Mutational analysis of a nanobody designed against a HicA family toxin

Target, a bacterial addiction module toxin of the HicA family: MKLPRDVSGRDLVKALCRDWGYRQVHQVGSHIILQTDTPQSHRISIPDHSRLRLGTFSAILRAVAQAKRVSKDDLLRSL

Starting binder, a nanobody (VHH): QVQLVESGGGVVQPGRSLRLSCAASGFISSITAMGWYRQAPGKQRELVARIVIRIGVINYADSVKGRFTISRDNSKNTMYLQMNSLKPEDTAVYYCAAMEFDDLIISSLHWGQGTQVTVSS

Folding the sequences together gives this model.
């Protein structure tokens, strides 16, 4: 599995809200706060950067994959 | 506004099958994902099956894998849940859900009214 290196924070926010049941509930400085209620409540912070650091991007994908009980590959197909 | 109508629920014996339908109407061009959830008495609503329409990704709860199949008929804007080898623990109200997403990056989750599935001898 290869992570794309040019994903912005806003691209990731759009994909999670569009395809994965998240909604924006707040913004704290440069971080966008997303909430989902399905299958269980989960909240995650996304940096609003034009290019996400790969470590940050990978960590977000892992958290979302765990919360949604899907694979990182499934999430990457949304981007 | 998106409207969802479930049908196909009923009372069946263990080991039998049912097919649930969810007909979507209204401004359906902005639906990006659809799925089935269920809620048994005294329990929280849980995901059963979901399809991300734009990319064709399908996910199932572990408890239904191999027994249930989600599908869509694009020409009728209808989603189906084929439920085989039904067990008493599948007894629940089954809800259709749809994710609407618009150009303003606003997402909304819509629910149907629910259809009762009862599996008992």
């Amino acid at each position: 599995m290869k992570l794309p290196r040019d994903v912005s924070g806003r691209d990731l926010v759009k994909a999670l809200c569009r395809d994965w049941g998240y909604r924006q509930v707040h913004q704290v400085g440069s971080h966008i706060i997303l909430q989902t209620d399905t299958p269980q409540s989960h909240r995650i912070s996304i940096p609003d950067h034009s290019r996400l650091r790969l470590g940050t991007f990978s960590a977000i994908l892992r958290a979302v994959a765990q919360a949604k009980r899907v694979s990182k590959d499934d999430l990457l197909r949304s981007l | 506004q998106v409207q969802l109508v479930e049908s196909g629920g009923g009372v069946v014996q263990p080991g039998r099958s049912l097919r649930l339908s969810c007909a979507a109407s209204g401004f359906i061009s902005s639906i990006t994902a659809m799925g089935w959830y269920r809620q048994a008495p005294g329990k929280q609503r849980e995901l059963v099956a979901r399809i991300v329409i734009r990319i064709g990704v399908i996910n199932y709860a572990d408890s239904v894998k191999g027994r249930f199949t989600i599908s869509r008929d694009n020409s009728k804007n209808t989603m189906y849940l084929q439920m085989n080898s039904l067990k008493p623990e599948d007894t629940a109200v089954y809800y259709c859900a749809a994710m609407e997403f618009d150009d303003l990056i606003i997402s909304s989750l819509h629910w149907g009214q629910g259809t009762q599935v009862t599996v008992s001898s």

The site centers on target helix residues K14, C17, R18 and D19 and the following loop, W20 to Y22. Residues are numbered sequentially along each chain, not by an antibody scheme. In CDR1, binder T32 rests against target R18 and hydrogen bonds to its backbone. In CDR2, binder R50 and V52 meet target W20, binder R54 forms a salt bridge with target D19, and binder I55, V57 and N59 cover a neighboring patch made of target V70, D74, R77 and S78. In CDR3, binder M99 lies against target G21, binder F101 covers target K14, C17 and R18, and binder S107 hydrogen bonds to the backbone of target Y22. Binder framework residue Y37 reaches target T38.

All structures and binding outcomes described here are computational estimates, and none has been measured. Each candidate is made from, and compared with, the best design up to that point, called the parent sequence. Mutations always refer to the binder.

Candidate 1 carries A33I, and its computed binding goes up. The alanine in CDR1 only grazes target D19, whereas isoleucine packs against both D19 and W20, so the larger hydrophobic side chain probably fills space left open by the methyl group. Binder R50 also gains a hydrogen bond to the backbone of target K68, and binder I105 gains contact with target V13. This candidate becomes the parent sequence.

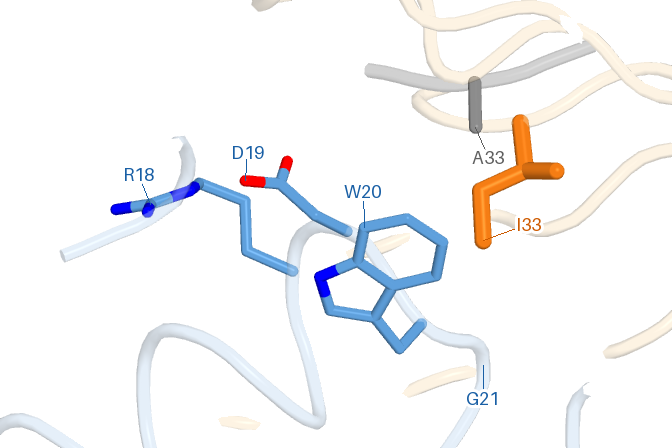
A33I beside target R18, D19, W20 and G21, with the old side chain in gray, the new one in orange and target residues in blue. These views use one predicted model apiece and draw its polar contacts as dashes; some don't hold up in repeat predictions, and the text doesn't count them.

In candidate 2, V57S is predicted to be tolerated, with little change in binding. Valine lies against target D74 and R77. Serine gives up R77 but adds a hydrogen bond to D74, while binder I55 picks up target W20. The gains and losses appear to balance, and the mutation is not kept.

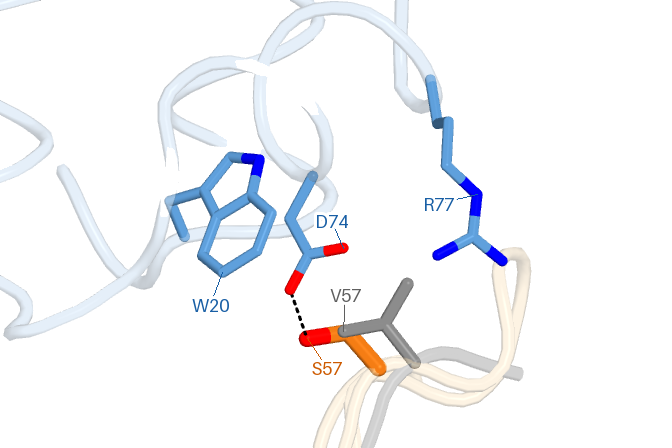
V57S with target W20, D74 and R77.

Candidate 3, I55L/V57K/S107D, is disfavored by the calculation. Lysine forms a salt bridge with target D74 and leucine meets target W20 and S78, but neither retains the contact with target R77. Aspartate, lacking serine's hydroxyl donor, loses the hydrogen bonds that binder S107 makes to the backbone of target C17 and Y22 in the parent sequence. The new charge pair seems insufficient to offset these losses.

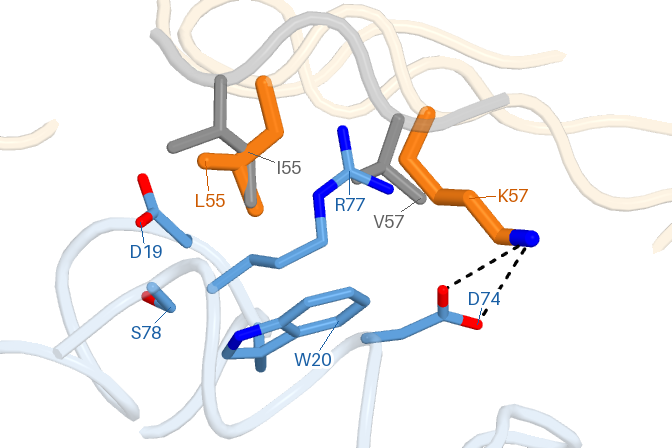
I55L and V57K near target W20, D74, R77 and S78.

With R54Y, candidate 4, predicted affinity decreases sharply. The parent arginine lies along target R18 despite their like charges, pairs with target D19 and hydrogen bonds to the backbone of target S78. The variant cannot be placed reliably on the target, so its contacts are unknown. A neutral, rigid ring cannot supply the salt bridge, which may account for the loss.

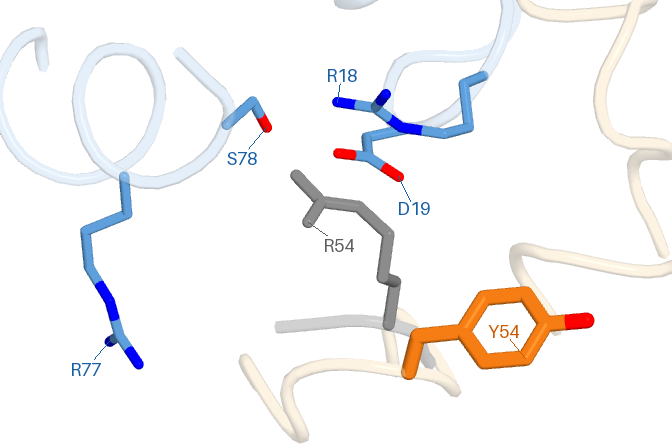
R54Y laid onto the parent pose, with target R18, D19, R77 and S78.

Candidate 5 combines R54P/V57I/I105N and is predicted to be severely damaging. No dependable bound arrangement emerges. Proline removes the charge facing target D19 and constrains the CDR2 backbone, while the other mutations alter residues that touch target D74 and R77, and V13 and C17, respectively. Loss of the arginine is a plausible cause, but it is not isolated here.

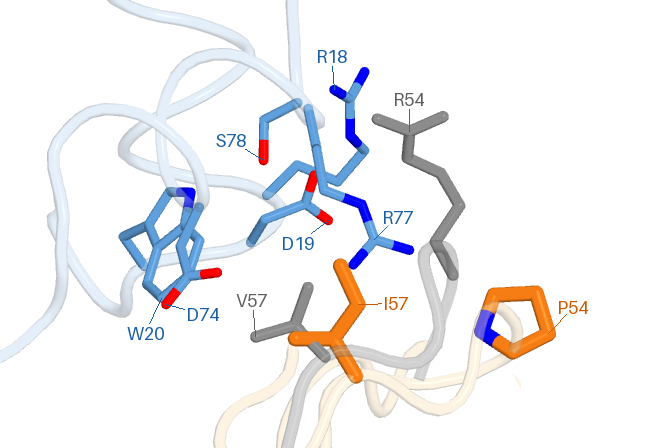
V57I and R54P superimposed on the parent pose, near target R18, D19, D74 and R77.

E100R, candidate 6, leaves computed binding about where it was. Neither glutamate nor arginine at this CDR3 position makes a persistent contact with the target, which probably explains why even a charge reversal matters so little. The parent sequence is retained.

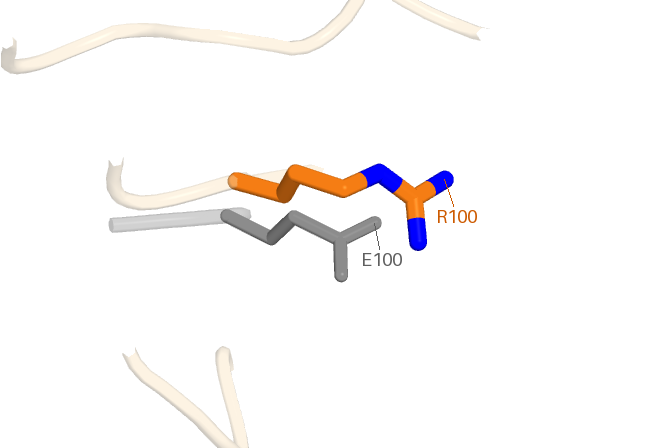
E100R, with no target residue close enough to be drawn.

For candidate 7, R54L/F101Y/S107Q, computed binding goes down by a large margin. Leucine still touches target R18 but loses the salt bridge to D19 and the hydrogen bond to S78. Tyrosine preserves the ring's packing on target C17 and R18. Glutamine keeps the bond to target Y22, drops that to C17 and reaches R23, and binder I105 leaves target V13. The lost polar contacts of binder position 54 are the likeliest cause, although the other mutations may contribute.

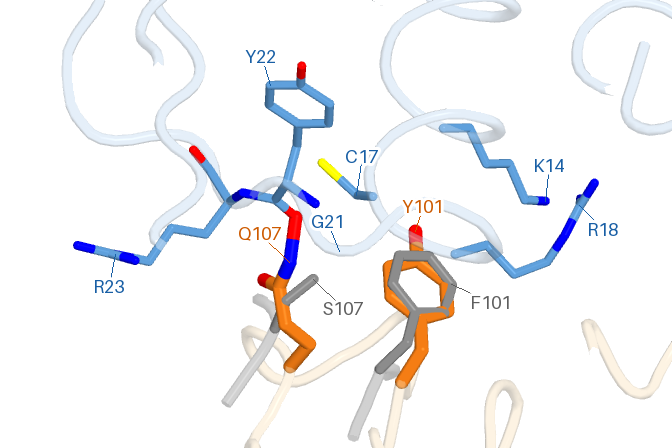
S107Q and F101Y with target C17, R18, Y22 and R23.

The calculation strongly disfavors candidate 8, I55T/M99L/F101L. In the parent sequence, binder I55 engages target R77, binder M99 touches target G21, and binder F101 covers target C17 and R18. The modelled complex is too uncertain to show what replaces these contacts. Reduced nonpolar surface in both CDR2 and CDR3 could be responsible.

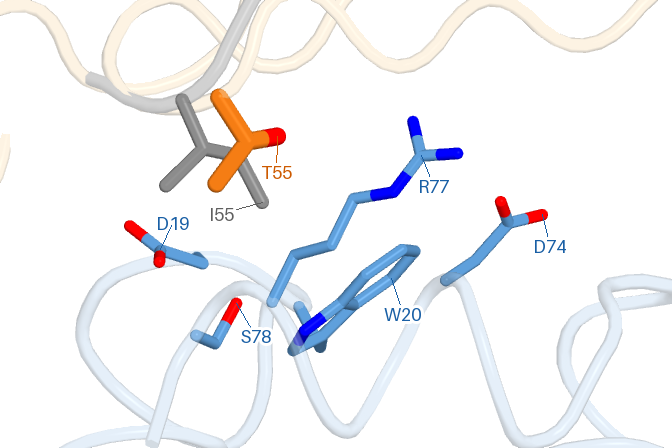
I55T among target D19, W20, D74, R77 and S78.

Candidate 9 introduces N59F/F101V/I105W, with predicted affinity essentially unchanged. Phenylalanine trades contact with target V70 and a hydrogen bond to D74 for packing on R69. Valine scarcely reaches target C17 and R18, but tryptophan now covers both, along with K14, suggesting that an aromatic ring from another CDR3 position can stand in for binder F101. Packing of binder T32 and Y37 and the bond from binder S107 to target Y22 are lost. These mutations are not carried forward.

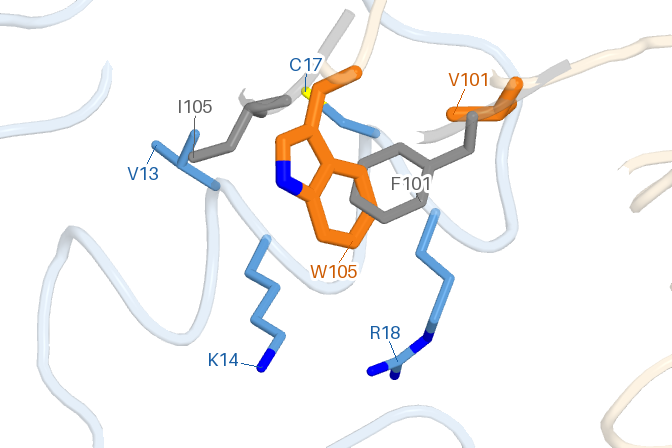
I105W and F101V beside target V13, K14, C17 and R18.

R50Q/F101L/S107V, candidate 10, is predicted to impair binding. The shorter glutamine loses the hydrogen bond to the backbone of target K68, and leucine holds target R18 but not C17. Valine touches target C17 but has no hydroxyl with which to bond to the backbone there or at Y22. Binder M99 gains target T38 and binder I105 shifts from target V13 to Q24, but this packing apparently does not replace the hydrogen bonds.

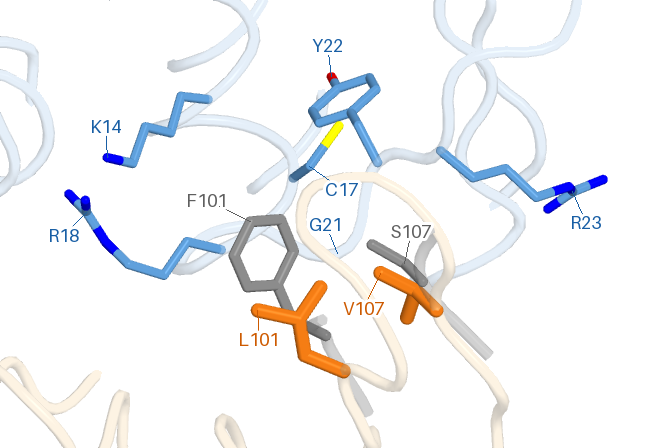
S107V and F101L near target C17, R18, G21 and Y22.

In candidate 11, I33A/D102S/L109I, predicted affinity decreases. The return to alanine gives up isoleucine's packing on target D19 and W20, although binder R50 regains W20. Binder position 102 has no stable contact in either form, and position 109 only brushes target T38 in both. Together with candidate 1, this points to the reversion as the main cause.

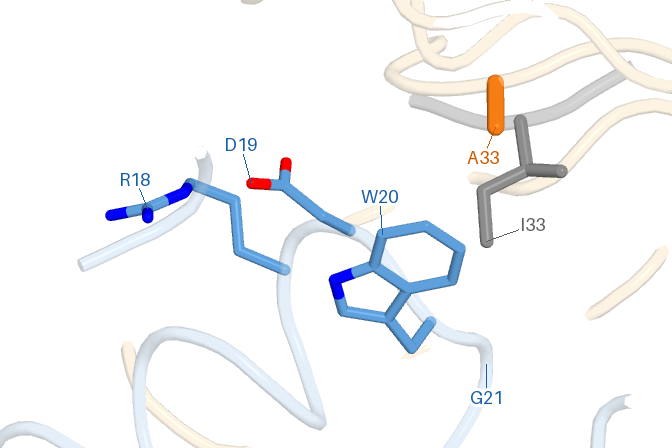
I33A with target R18, D19, W20 and G21.

Candidate 12 carries I28V/M99N/I105G and is predicted to be highly advantageous. The contacts do not readily explain this. Binder position 28 has no lasting contact before or after, asparagine barely reaches target G21, and glycine gives up the packing on target V13 and C17. The backbone of binder framework residue R45 does gain a hydrogen bond to target Q40. Smaller side chains and a more flexible CDR3 might let the nanobody settle differently, but no single mutation can be credited. This candidate, which retains A33I, becomes the parent sequence.

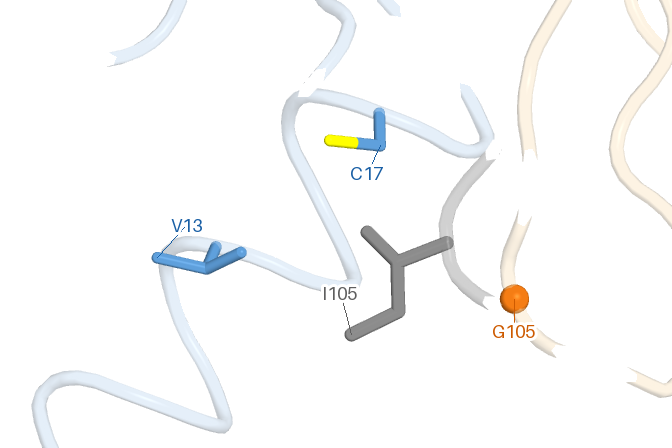
I105G beside target V13 and C17.

With T32I, candidate 13, computed binding goes down steeply. Threonine packs against target R18 and hydrogen bonds to its backbone, whereas isoleucine does neither and touches D19 instead. Binder R54 also loses its bond to target S78, and binder F101 loses the contact with target K14 that it has in the parent sequence. The small hydroxyl-bearing side chain thus seems to help position the neighboring loops.

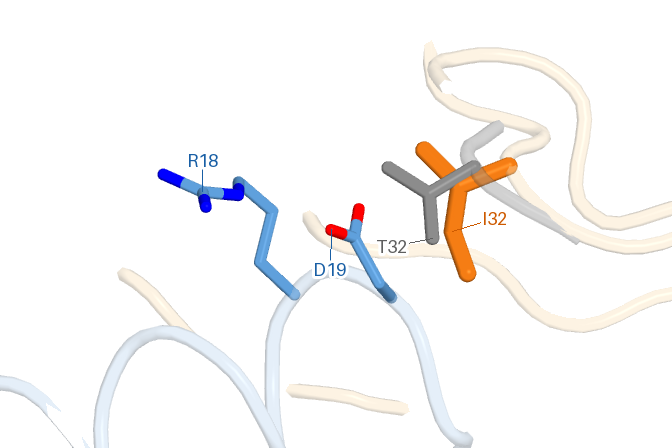
T32I next to target R18 and D19.

Candidate 14, R54Q, is predicted to be damaging. Glutamine keeps the packing against target R18 and removes the close approach of like charges, yet it forms neither the salt bridge with target D19 nor the bond to the backbone of S78. This single mutation suggests that those polar interactions outweigh any repulsion between the arginines.

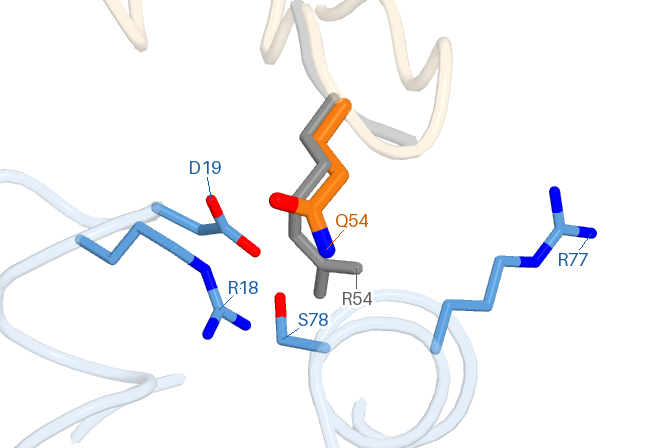
R54Q with target R18, D19, R77 and S78.

I55D, in candidate 15, is strongly disfavored by the calculation. The parent isoleucine rests against target R77 and hydrogen bonds to it through its own backbone. Aspartate might seem a natural partner for that arginine, but the variant has no trustworthy placement on the target. Lost nonpolar packing and the cost of putting a carboxylate near target D19 and D74 are possible reasons.

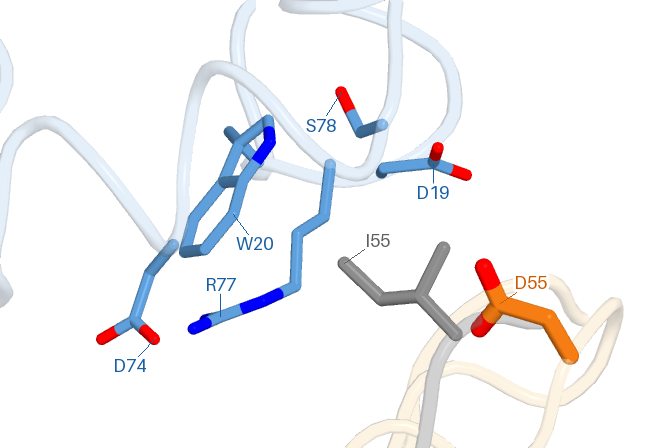
I55D among target D19, W20, D74, R77 and S78.

Candidate 16 has I55S at the same position, and predicted affinity decreases, though less steeply. Serine makes only glancing contact with target R77, and the backbone hydrogen bond disappears. Binder R54 also loses its links to target D19 and S78, as does binder R45 to target Q40. The bulk of isoleucine probably holds CDR2 where the adjacent arginine can reach its partners.

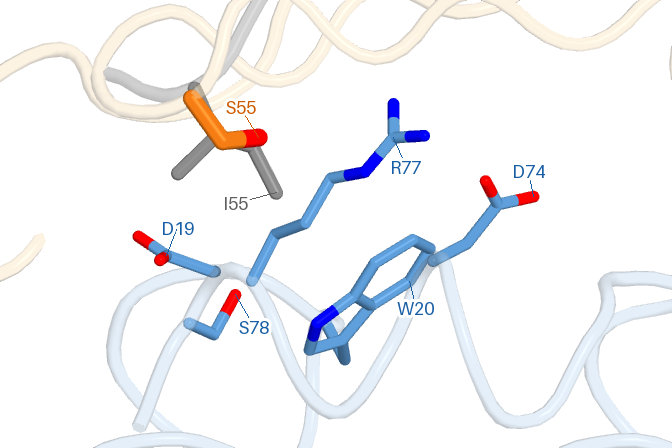
I55S near target D19, W20, D74, R77 and S78.

In candidate 17, S108Y is predicted to be tolerated without a clear gain. Neither serine nor the much larger tyrosine engages the target consistently, so the added ring appears to have nothing to pack against. The parent sequence stays as it is.

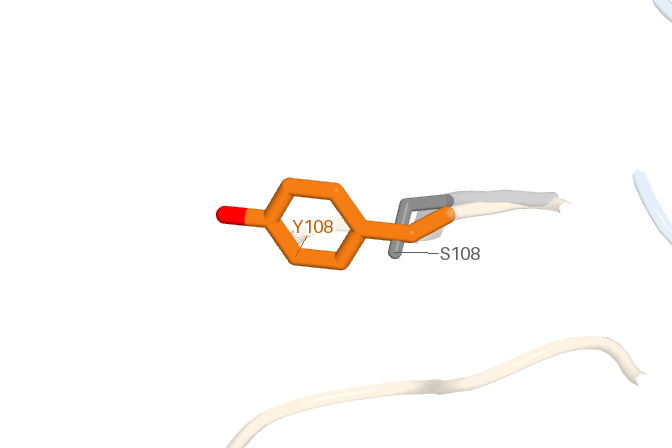
S108Y, with no target residue within drawing distance.

Candidate 18, V52H/R54S/F101Q, is predicted to impair binding greatly. Histidine keeps valine's contact with target W20 and hydrogen bonds to the backbone of D19. Serine also bonds to target D19, but the salt bridge and the contacts with R18 and S78 are gone. Glutamine retains target R18 while uncovering K14 and C17, and binder I55 moves from target R77 to D19. The new hydrogen bonds seem a poor exchange for the charge pair and the nonpolar packing.

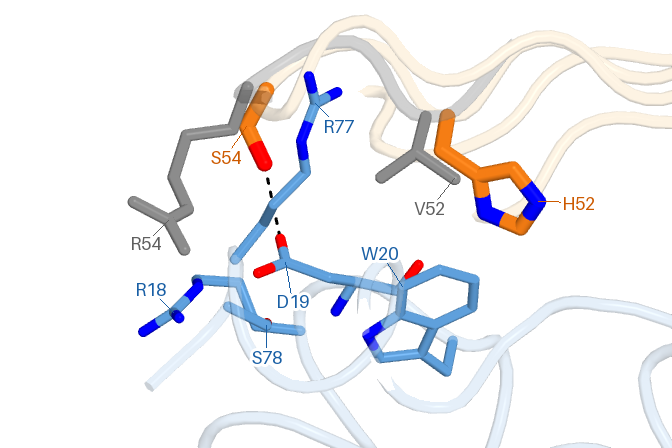
R54S and V52H with target R18, D19, W20 and S78.

For V52H/R54H/V57H, candidate 19, predicted affinity decreases markedly. The bound arrangement is too uncertain for new contacts to be assigned. Histidine is bulkier and more polar than the valines that meet target D19 and W20, and D74 and R77. It is also shorter than arginine and mostly neutral, so it probably substitutes poorly in the salt bridge. These effects cannot be separated.

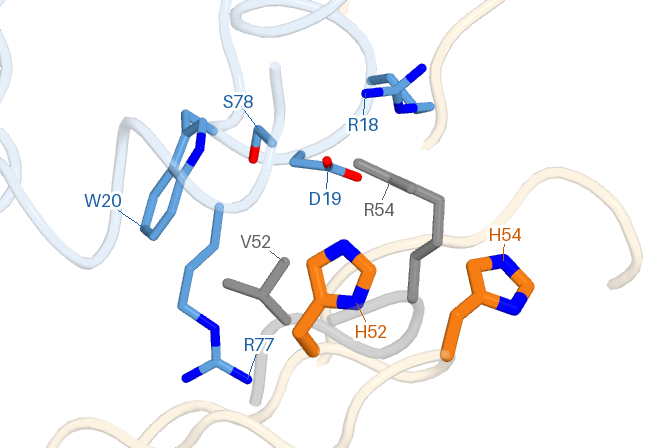
V52H and R54H overlaid on the parent pose, with target R18, D19, W20 and S78.

The best design overall is candidate 12, which differs from the starting nanobody by I28V/A33I/M99N/I105G. Its computed binding is far better than that of the start, and its interface is predicted with confidence.

Final sequence: QVQLVESGGGVVQPGRSLRLSCAASGFVSSITIMGWYRQAPGKQRELVARIVIRIGVINYADSVKGRFTISRDNSKNTMYLQMNSLKPEDTAVYYCAANEFDDLGISSLHWGQGTQVTVSS

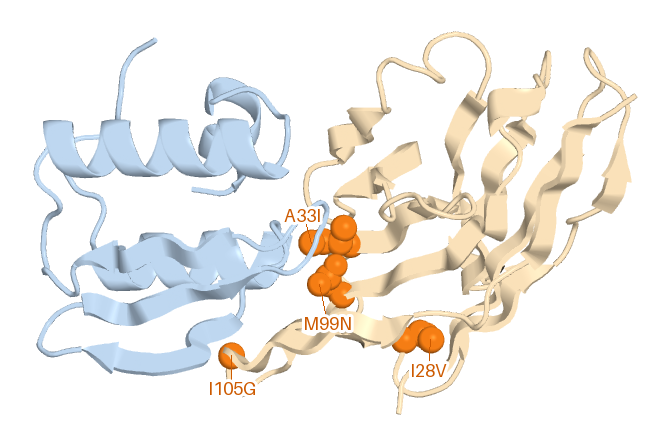
The whole final complex, with the target in pale blue, the binder in pale orange and the side chains that differ from the start as orange spheres.

The predictions favor a binder that surrounds target R18, D19 and W20 with close packing and well-placed polar groups. The clearest evidence comes from single mutations. These support threonine at binder position 32, bonded to the backbone of target R18, and isoleucine rather than alanine at binder position 33, against target D19 and W20. They also support arginine at binder position 54, linking target D19 and S78, and hydrophobic isoleucine at binder position 55, against target R77.

Combined mutations suggest, less firmly, keeping a compact nonpolar residue at binder position 52 and an aromatic ring over target K14, C17 and R18, supplied here by binder F101. The same holds for the hydrogen bond donors at binder R50 and S107, which face the target backbone at K68 and Y22. The calculation favors binder V28, N99 and G105 as a set, so more side-chain contact in CDR3 is not necessarily better. Serine at binder position 57, arginine at 100 and tyrosine at 108 make little predicted difference. The changes to avoid are replacing binder R54, exchanging the hydroxyl of binder T32 for nonpolar bulk, and putting a small polar or acidic residue in place of binder I55.